Side-chain edits in a minibinder against Roseovarius serine/threonine-protein kinase B

The surface covered by this binder, on serine/threonine-protein kinase B from Roseovarius, consisted mostly of loops, with a few short stretches of strand. An exposed phenylalanine and leucine lay at one end, lysines and an arginine crossed the middle, and polar and apolar side chains mingled at the other end. All structures and changes in binding described here were computed, and none was measured.

The target sequence, possibly a single domain of the protein: MTRPLALAACLMALATPTFSDSTELSDTGSCPGCDLTKAAFAGQAFVGANLIGATLEDSDFSTTDLFLAQLDEARADRINLRNASLKAATFVGASLRDADFRGADLSGARLKDADITNARFDGAILCNTVMPDGELSRETCR

The starting design, a helical minibinder of 64 residues: GVDKAFKRVKKKLKEKGKVKVIELAKKNMNEYFEDMKEDGKDEETEEEIEELVEEEFLEIVDDV

Computed backbone of the complex, before any changes:
């Protein structure tokens, strides 16, 4: 007679793909070069995350804490960064066309060589922010 | 500057195992001035960025 094994039925309540790059970002806090297209991370914290060269198009990072995050050379068109903390974050050479930065805090962030065509900055904090052309923005320093 | 600005916070960050964040911040601050035009480089801006980074680190070390 075999003893009944305890069912692990609640182990699979999370239908997260085991090999997705969004799982790697959630588990390790970094995912350089990853495909995070249309991924949803609203409200999460990724302090110091390495996202260099990641594909982040149409992803939702609204209200995230991205202090010191590196998004250099990322492909991030239409990324949702509404109300995110992007203090000292870097987007050097990133593609950010149509990105949504409304309400985000970009204090000390660097956008050098980034493409911010049609990006939205309504209500954003641009204090000591290095703009795509290298000019320093101090327009909303309090 | 940078080394002095983080002295107290750096010890606490090391105690919490956040050494990689310290190294990233040093690299970030060194690169910050490389990415701006020369006429934006001044001591006041440097001090403001150092304060910003230190204030955020203090929040990390006070986190329970």
């Amino acid at each position: 007679m075999t003893r009944p094994l305890a069912l692990a039925a609640c182990l699979m309540a999370l239908a997260t793909p085991t090999f997705s790059d969004s799982t790697e970002l959630s588990d390790t806090g970094s995912c350089p070069g990853c495909d995070l297209t249309k991924a949803a991370f609203a409200g999460q914290a990724f302090v110091g995350a390495n996202l260099i060269g990641a594909t982040l198009e149409d992803s939702d990072f609204s209200t995230t804490d991205l202090f010191l995050a590196q998004l250099d050379e990322a492909r991030a068109d239409r990324i949702n960064l509404r109300n995110a903390s992007l203090k000292a974050a870097t987007f050097v050479g990133a593609s950010l066309r149509d990105a949504d930065f409304r309400g985000a805090d970009l204090s000390g962030a660097r956008l050098k060589d980034a493409d911010i065509t049609n990006a939205r900055f309504d209500g954003a904090i641009l204090c000591n922010t290095v703009m795509p052309d290298g000019e320093l923005s101090r327009e909303t320093c309090r | 500057g940078v080394d002095k600005a983080f002295k107290r916070v750096k010890k606490k960050l090391k105690e919490k195992g956040k050494v990689k964040v310290i190294e990233l911040a040093k690299k970030n601050m060194n690169e910050y001035f490389e990415d701006m035009k020369e006429d934006g480089k001044d001591e006041e801006t440097e001090e403001e960025i150092e304060e910003l980074v230190e204030e955020e680190f203090l929040e990390i070390v006070d986190d329970v």

The binder rested its second and third helices on the target. Each variant was made from, and compared with, the best design so far, called the baseline.

The first variant was E31L+E56Q+F57R. Binder Glu31, on helix 2, formed a salt bridge with target Arg110. On helix 3, Glu56 paired with target Lys87 and touched Phe67, while binder Phe57 lay against the target's Phe67 and Leu68. Predicted binding was far weaker, and no reliable pose emerged. Removing two acids and putting an arginine on an apolar patch probably suited this surface poorly, though the effects could not be separated.

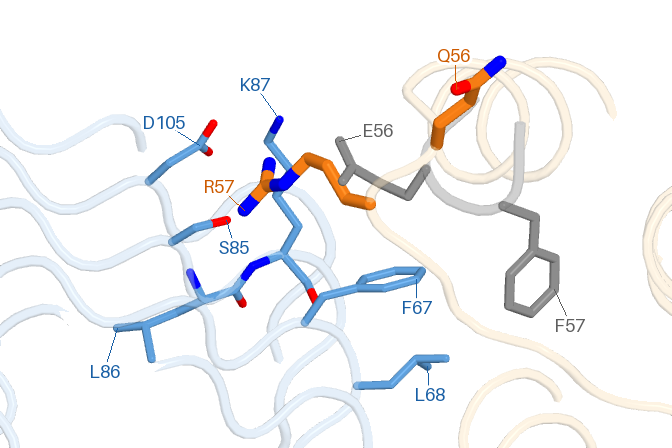
E56Q and F57R near target Phe67, Leu68 and Lys87, with old side chains in gray, new ones in orange and target residues in blue. Each close-up shows one of several predicted models, with close polar atoms joined by dashes; only those that persist from model to model count as bonds in the text.

Y32I+K37G+E56K altered Glu56 again, along with two residues of helix 2. Tyr32 lay against target Gly108, Arg110 and Val130 and hydrogen-bonded to the Asn128 backbone. Binder Lys37 made a backbone hydrogen bond with target Gly134 and a salt bridge with Glu135. This variant underperformed badly in silico and could not be placed with confidence. Plausible causes included the missing ring, a helix-loosening glycine and a lysine facing target Lys87.

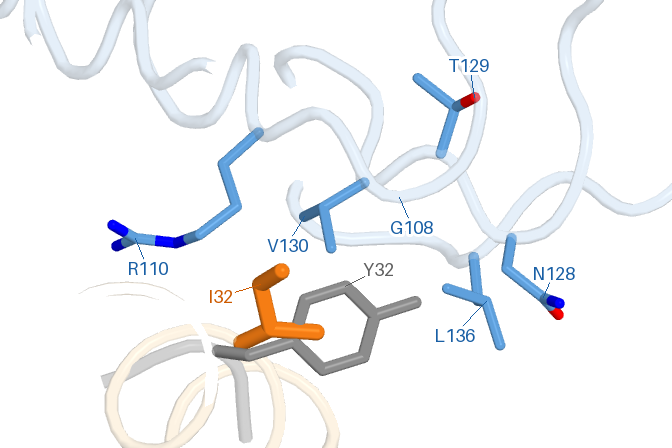
Y32I beside target Gly108, Arg110, Asn128 and Val130.

In L24I+D35K+K37L, all the edits fell on helix 2. Leu24 touched target Gly48, Leu68 and Gln70, binder Asp35 paired with target Arg110 and touched Lys112, and binder Lys37 met target Gly134 and Glu135. The combination was computed to be unfavorable. Its pose was uncertain, but a charge reversal beside two basic target residues was a likely liability.

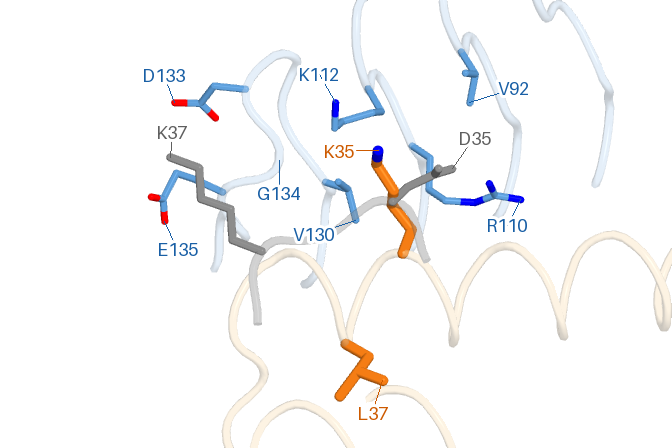
D35K and K37L with target Arg110, Lys112, Gly134 and Glu135.

L24Q+N28E+K37L revisited Leu24 and Lys37 and also replaced Asn28, a helix 2 residue that touched target Leu68 and hydrogen-bonded to the Ala88 backbone. Predicted binding was much weaker, with no dependable pose to inspect. Glutamate cannot donate a side-chain hydrogen bond as asparagine can, and glutamine covers apolar surface less well than leucine, so either may have contributed.

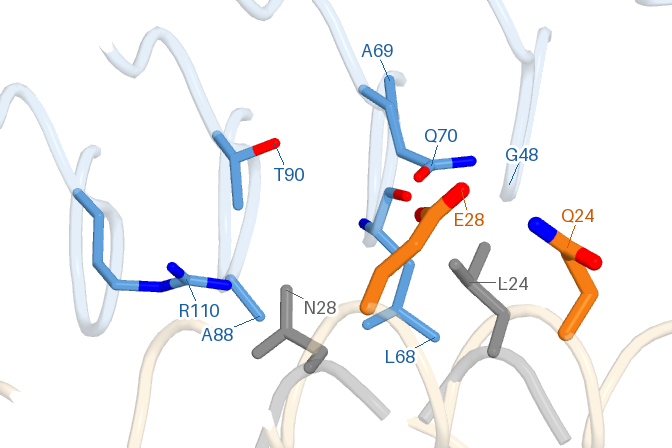
N28E and L24Q near target Gly48, Leu68, Gln70 and Ala88.

E31T changed only the binder glutamate that paired with target Arg110. Predicted binding was essentially unchanged, and the starting design remained the baseline. Thr31 just grazed target Gln70 in a shifted pose. Binder Asn28 traded its bond to target Ala88 for bonds to the Gly48 and Leu68 backbones, while binder Leu24 lost some packing. The salt bridge seemed dispensable, or the rearrangement made up for it.

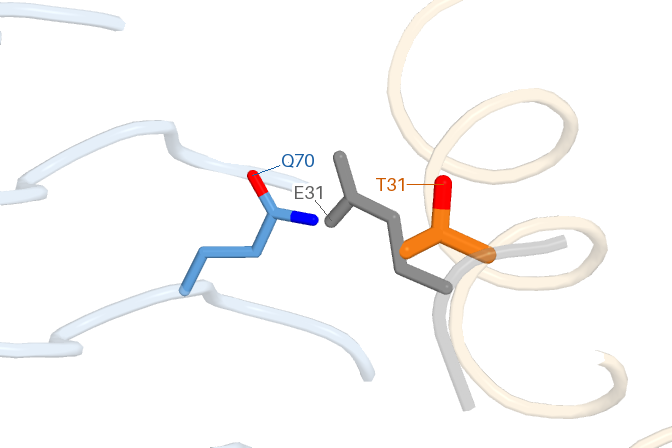
E31T next to target Gln70.

Next came M36V+E48Q. Met36, on helix 2, touched target Val130, and Glu48, on helix 3, hydrogen-bonded to target Asn128 and paired with Arg138. The variant outperformed the baseline in silico and replaced it. Val36 touched both target Val130 and Leu136. Gln48 kept the hydrogen bond but lost the salt bridge, and binder Asp42 now paired with target Arg138. Broader apolar packing may have helped, although neither edit was tested alone.

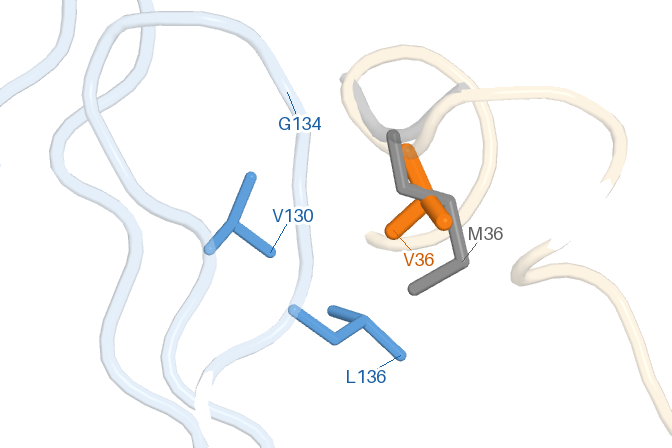
M36V with target Val130, Gly134 and Leu136.

I22P+Y32F replaced Ile22, which sat early in helix 2 without a persistent target contact, and removed the hydroxyl from Tyr32, the partner of the target's Asn128 backbone. The pair was computed to be strongly unfavorable, leaving no trustworthy pose. Proline may have disturbed the local backbone, but this variant could not distinguish that from an effect of the missing hydroxyl.

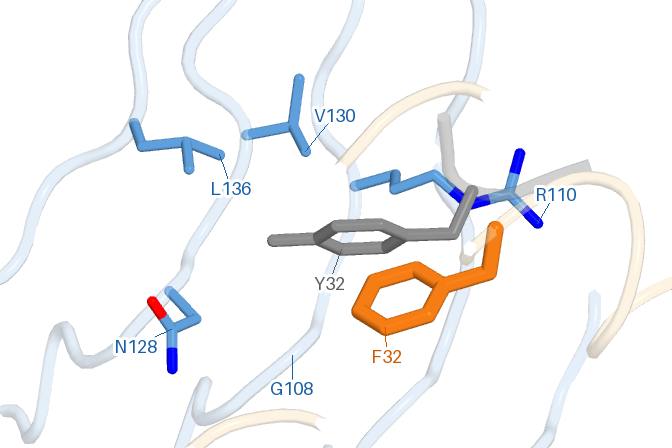
Y32F among target Gly108, Arg110, Asn128 and Val130.

G40K added a long side chain late in helix 2, where Gly40 had only brushed target Leu136 and Arg138. It underperformed in silico. Yet Lys40 lay against target Leu136 and formed a salt bridge with Glu135, and binder Asp39 no longer sat close to that acid. These apparently helpful changes did not explain the result.

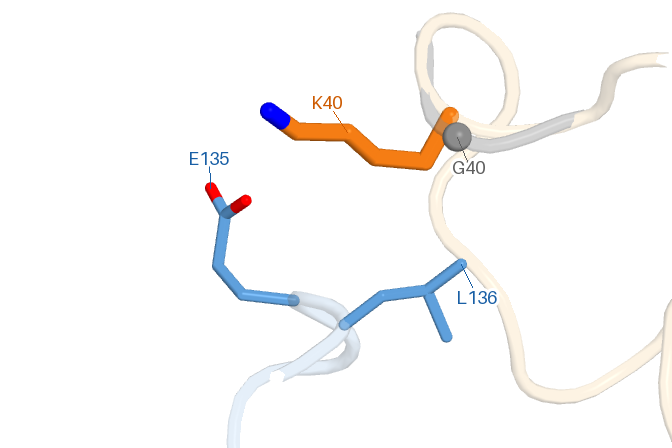
G40K beside target Glu135 and Leu136.

L24F+Y32T enlarged the binder leucine lying against target Gly48, Leu68 and Gln70, and shrank the tyrosine covering target Gly108, Arg110 and Val130. Much weaker binding was predicted, and the binder found no convincing placement. Like isoleucine, threonine was probably too short to stand in for the ring, though crowding at position 24 was also possible.

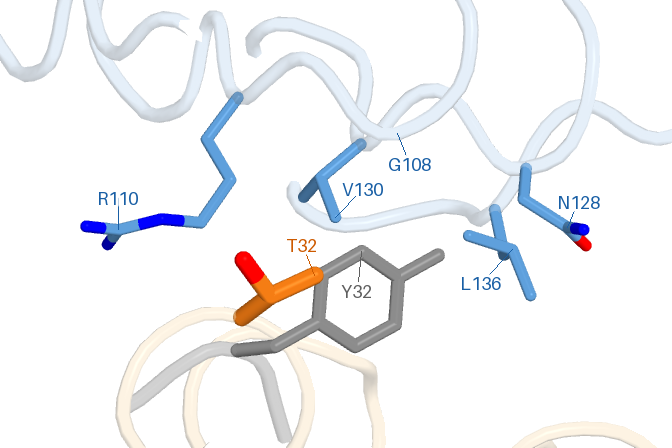
Y32T near target Gly108, Arg110, Asn128 and Val130.

E44L lay in the loop between helices 2 and 3. Glu44 had paired with target Arg138 in the starting design but had no lasting target contact in the baseline. The edit was computed to be highly favorable and was carried forward with M36V+E48Q. Leu44 made no regular contact either, but the pose shifted. Binder Leu13, Val21 and Leu52 gained packing against target Phe67, Leu68 and Leu136, respectively, while binder Lys37 left target Gly134 and Glu135. The benefit was presumably indirect, perhaps a change in loop preference that brought more apolar surfaces together.

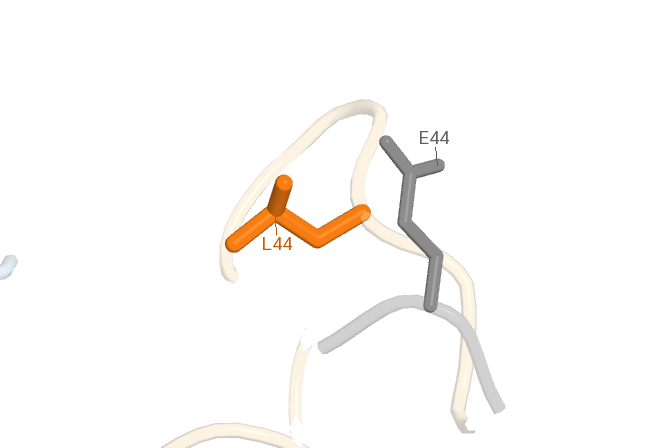
E44L in the binder loop, with no target residue near enough to be drawn.

E56L replaced a helix 3 glutamate that, in the new pose, touched and hydrogen-bonded to target Asn128 and the Gly108 backbone. Predicted binding was weaker. Leu56 still touched both residues, without the hydrogen bonds, and binder Leu52 lost contact with target Leu136. A bulky apolar group may have fitted this polar spot poorly and disturbed the neighboring packing.

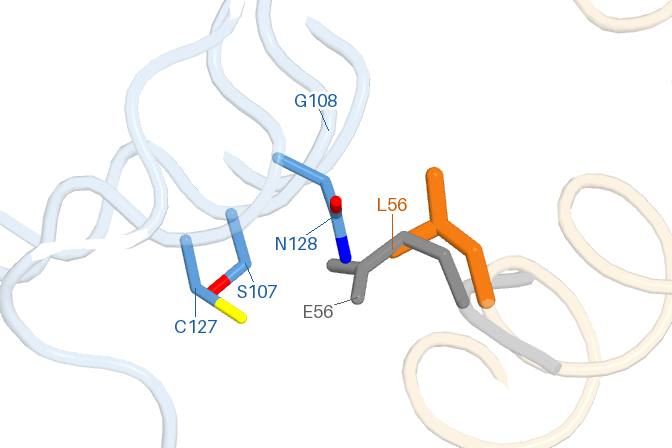
E56L with target Ser107, Gly108 and Asn128.

Y32F+E56A edited two binder residues that each touched target Gly108 and hydrogen-bonded to Asn128. In silico it performed about as well as the baseline, which was retained. Phe32 kept the tyrosine's packing and added target Asn128 and Leu136, while binder Ala56 touched that same asparagine. The hydrogen bonds therefore seemed expendable in this setting, making proline the likelier culprit in I22P+Y32F, although that variant had a different baseline.

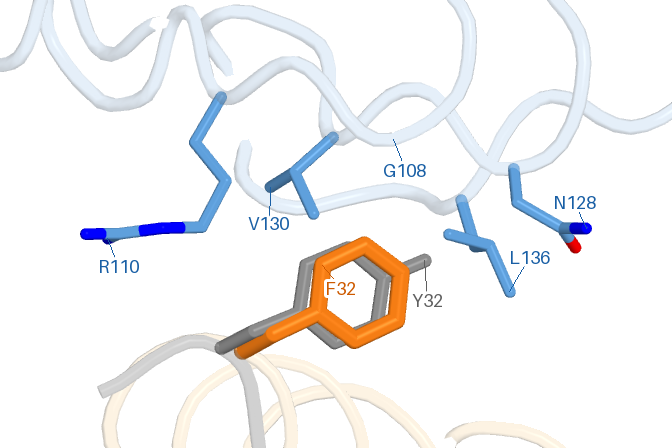
Y32F beside target Arg110, Asn128, Val130 and Leu136.

V21T+N28H+D39L spanned helix 2 and the loop before it. Val21 and Asn28 both touched target Leu68, the asparagine also bonded to the target's Ala88 backbone, and Asp39 touched target Gly134. The set was computed to be unfavorable. Thr21 kept its contact, His28 added packing on target Ala88 and Arg110 and a bond to the Gly108 backbone, and binder Leu39 met target Glu135 and Leu136. Binder Asp35, however, exchanged its packing on target Arg110 and Lys112 for Val130. The histidine may have crowded this region, but the contacts gave no clear cause.

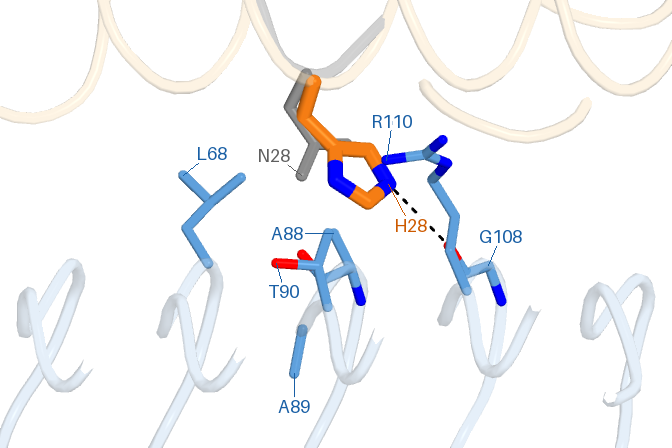
N28H among target Leu68, Ala88, Gly108 and Arg110.

Y32Q+D35W changed neighbors on helix 2, the tyrosine lying against target Arg110 and the aspartate paired with it. The variant underperformed by a wide margin in silico, and its pose was unresolved. Losing both the ring and the acid probably undid the fit around that arginine, and a tryptophan one turn along was apparently no substitute.

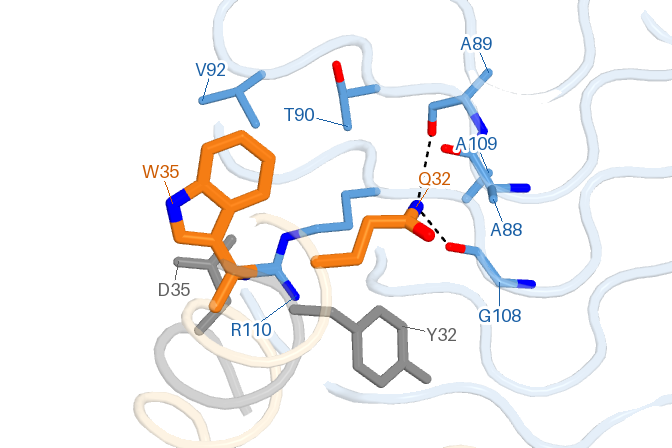
Y32Q and D35W near target Thr90, Gly108 and Arg110.

In V21Y+I60D, the loop valine had touched target Leu68, and Ile60, on helix 3, had rested on target Phe67, Lys87 and Ser107. Predicted binding became far weaker. Tyr21 touched target Val47 instead, while Asp60 stayed against target Phe67 and formed a salt bridge with Lys87. Binder Leu13 and Phe57 lost their respective contacts with target Phe67 and Ala88. The new ion pair probably could not repay the loss of apolar cover.

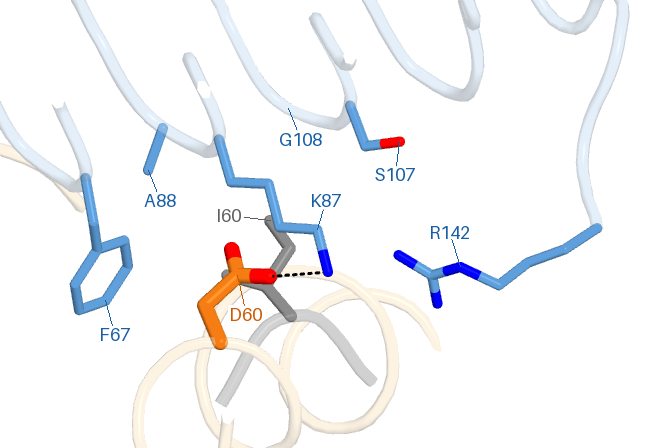
I60D with target Phe67, Lys87 and Ser107.

G40K+Q48E+E56A combined edits at Gly40 and Gln48, neither now in regular contact with the target, with removal of the glutamate bonded to target Gly108 and Asn128. Predicted binding was stronger, and the variant became the baseline. Lys40 touched target Leu136, Ala56 touched target Asn128, and Glu48 had no stable partner on the target. Binder Asp39 gained a hydrogen bond to the target's Leu136 backbone, and binder Tyr32 and Asp35 gained packing on target Asn128 and Val130, respectively. No single edit could be credited. Since G40K alone had underperformed earlier, its effect may have depended on the pose or on the accompanying edits.

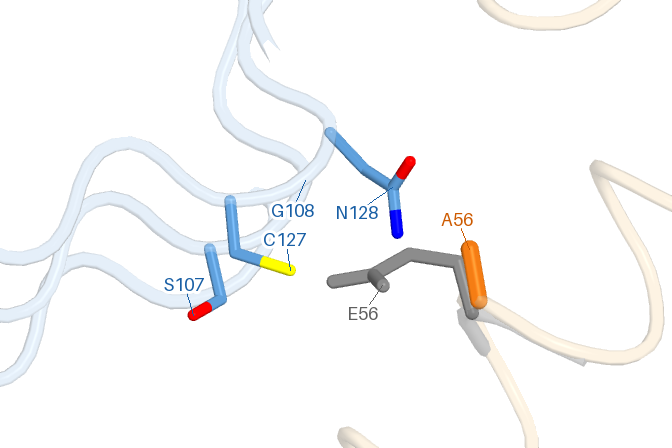
E56A beside target Ser107, Gly108 and Asn128.

That variant was the best overall, with far stronger predicted binding than the start. Position 48 had returned to glutamate, so the net change was M36V+G40K+E44L+E56A.

Its sequence: GVDKAFKRVKKKLKEKGKVKVIELAKKNMNEYFEDVKEDKKDELTEEEIEELVEEAFLEIVDDV

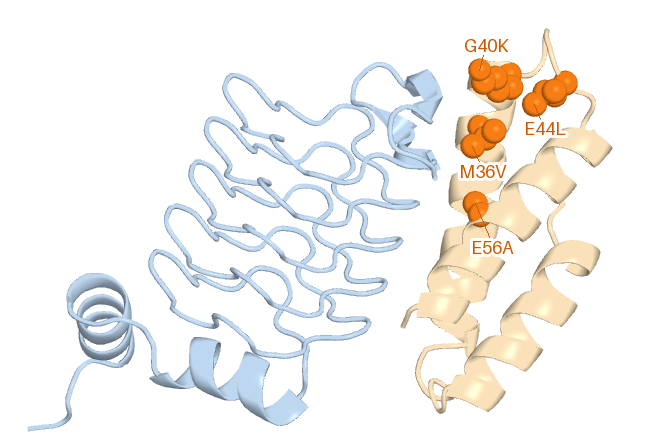
The final complex, with the target in pale blue, the binder in pale orange and side chains that differ from the start as orange spheres.

The predictions favored apolar cover at both ends of the site. Binder Leu13, Val21, Leu24, Ala25, Ile60 and Val64 covered the target's Phe67 and Leu68 patch, while binder Val36, Lys40 and Leu52 gathered around target Leu136. Between them, the predictions favored an aromatic ring at binder position 32, tyrosine or possibly phenylalanine, and an acid at 35 facing target Arg110 and Lys112. The best design also kept asparagine at 28 to bond with the target's Ala88 backbone. Alanine sufficed at binder position 56, and the acid at 31 appeared optional in the starting pose. Leucine at loop position 44 gave the only predicted gain traceable to a single edit, so most other preferences were inferred from combinations.

The computed results argued against nonaromatic residues at binder position 32, lysine or tryptophan at 35, leucine at 56, proline early in helix 2, and charged replacements for the apolar residues covering target Phe67 and Leu68. An added salt bridge or hydrogen bond was no assurance of stronger predicted binding, whereas each favorable variant extended the packing against the target.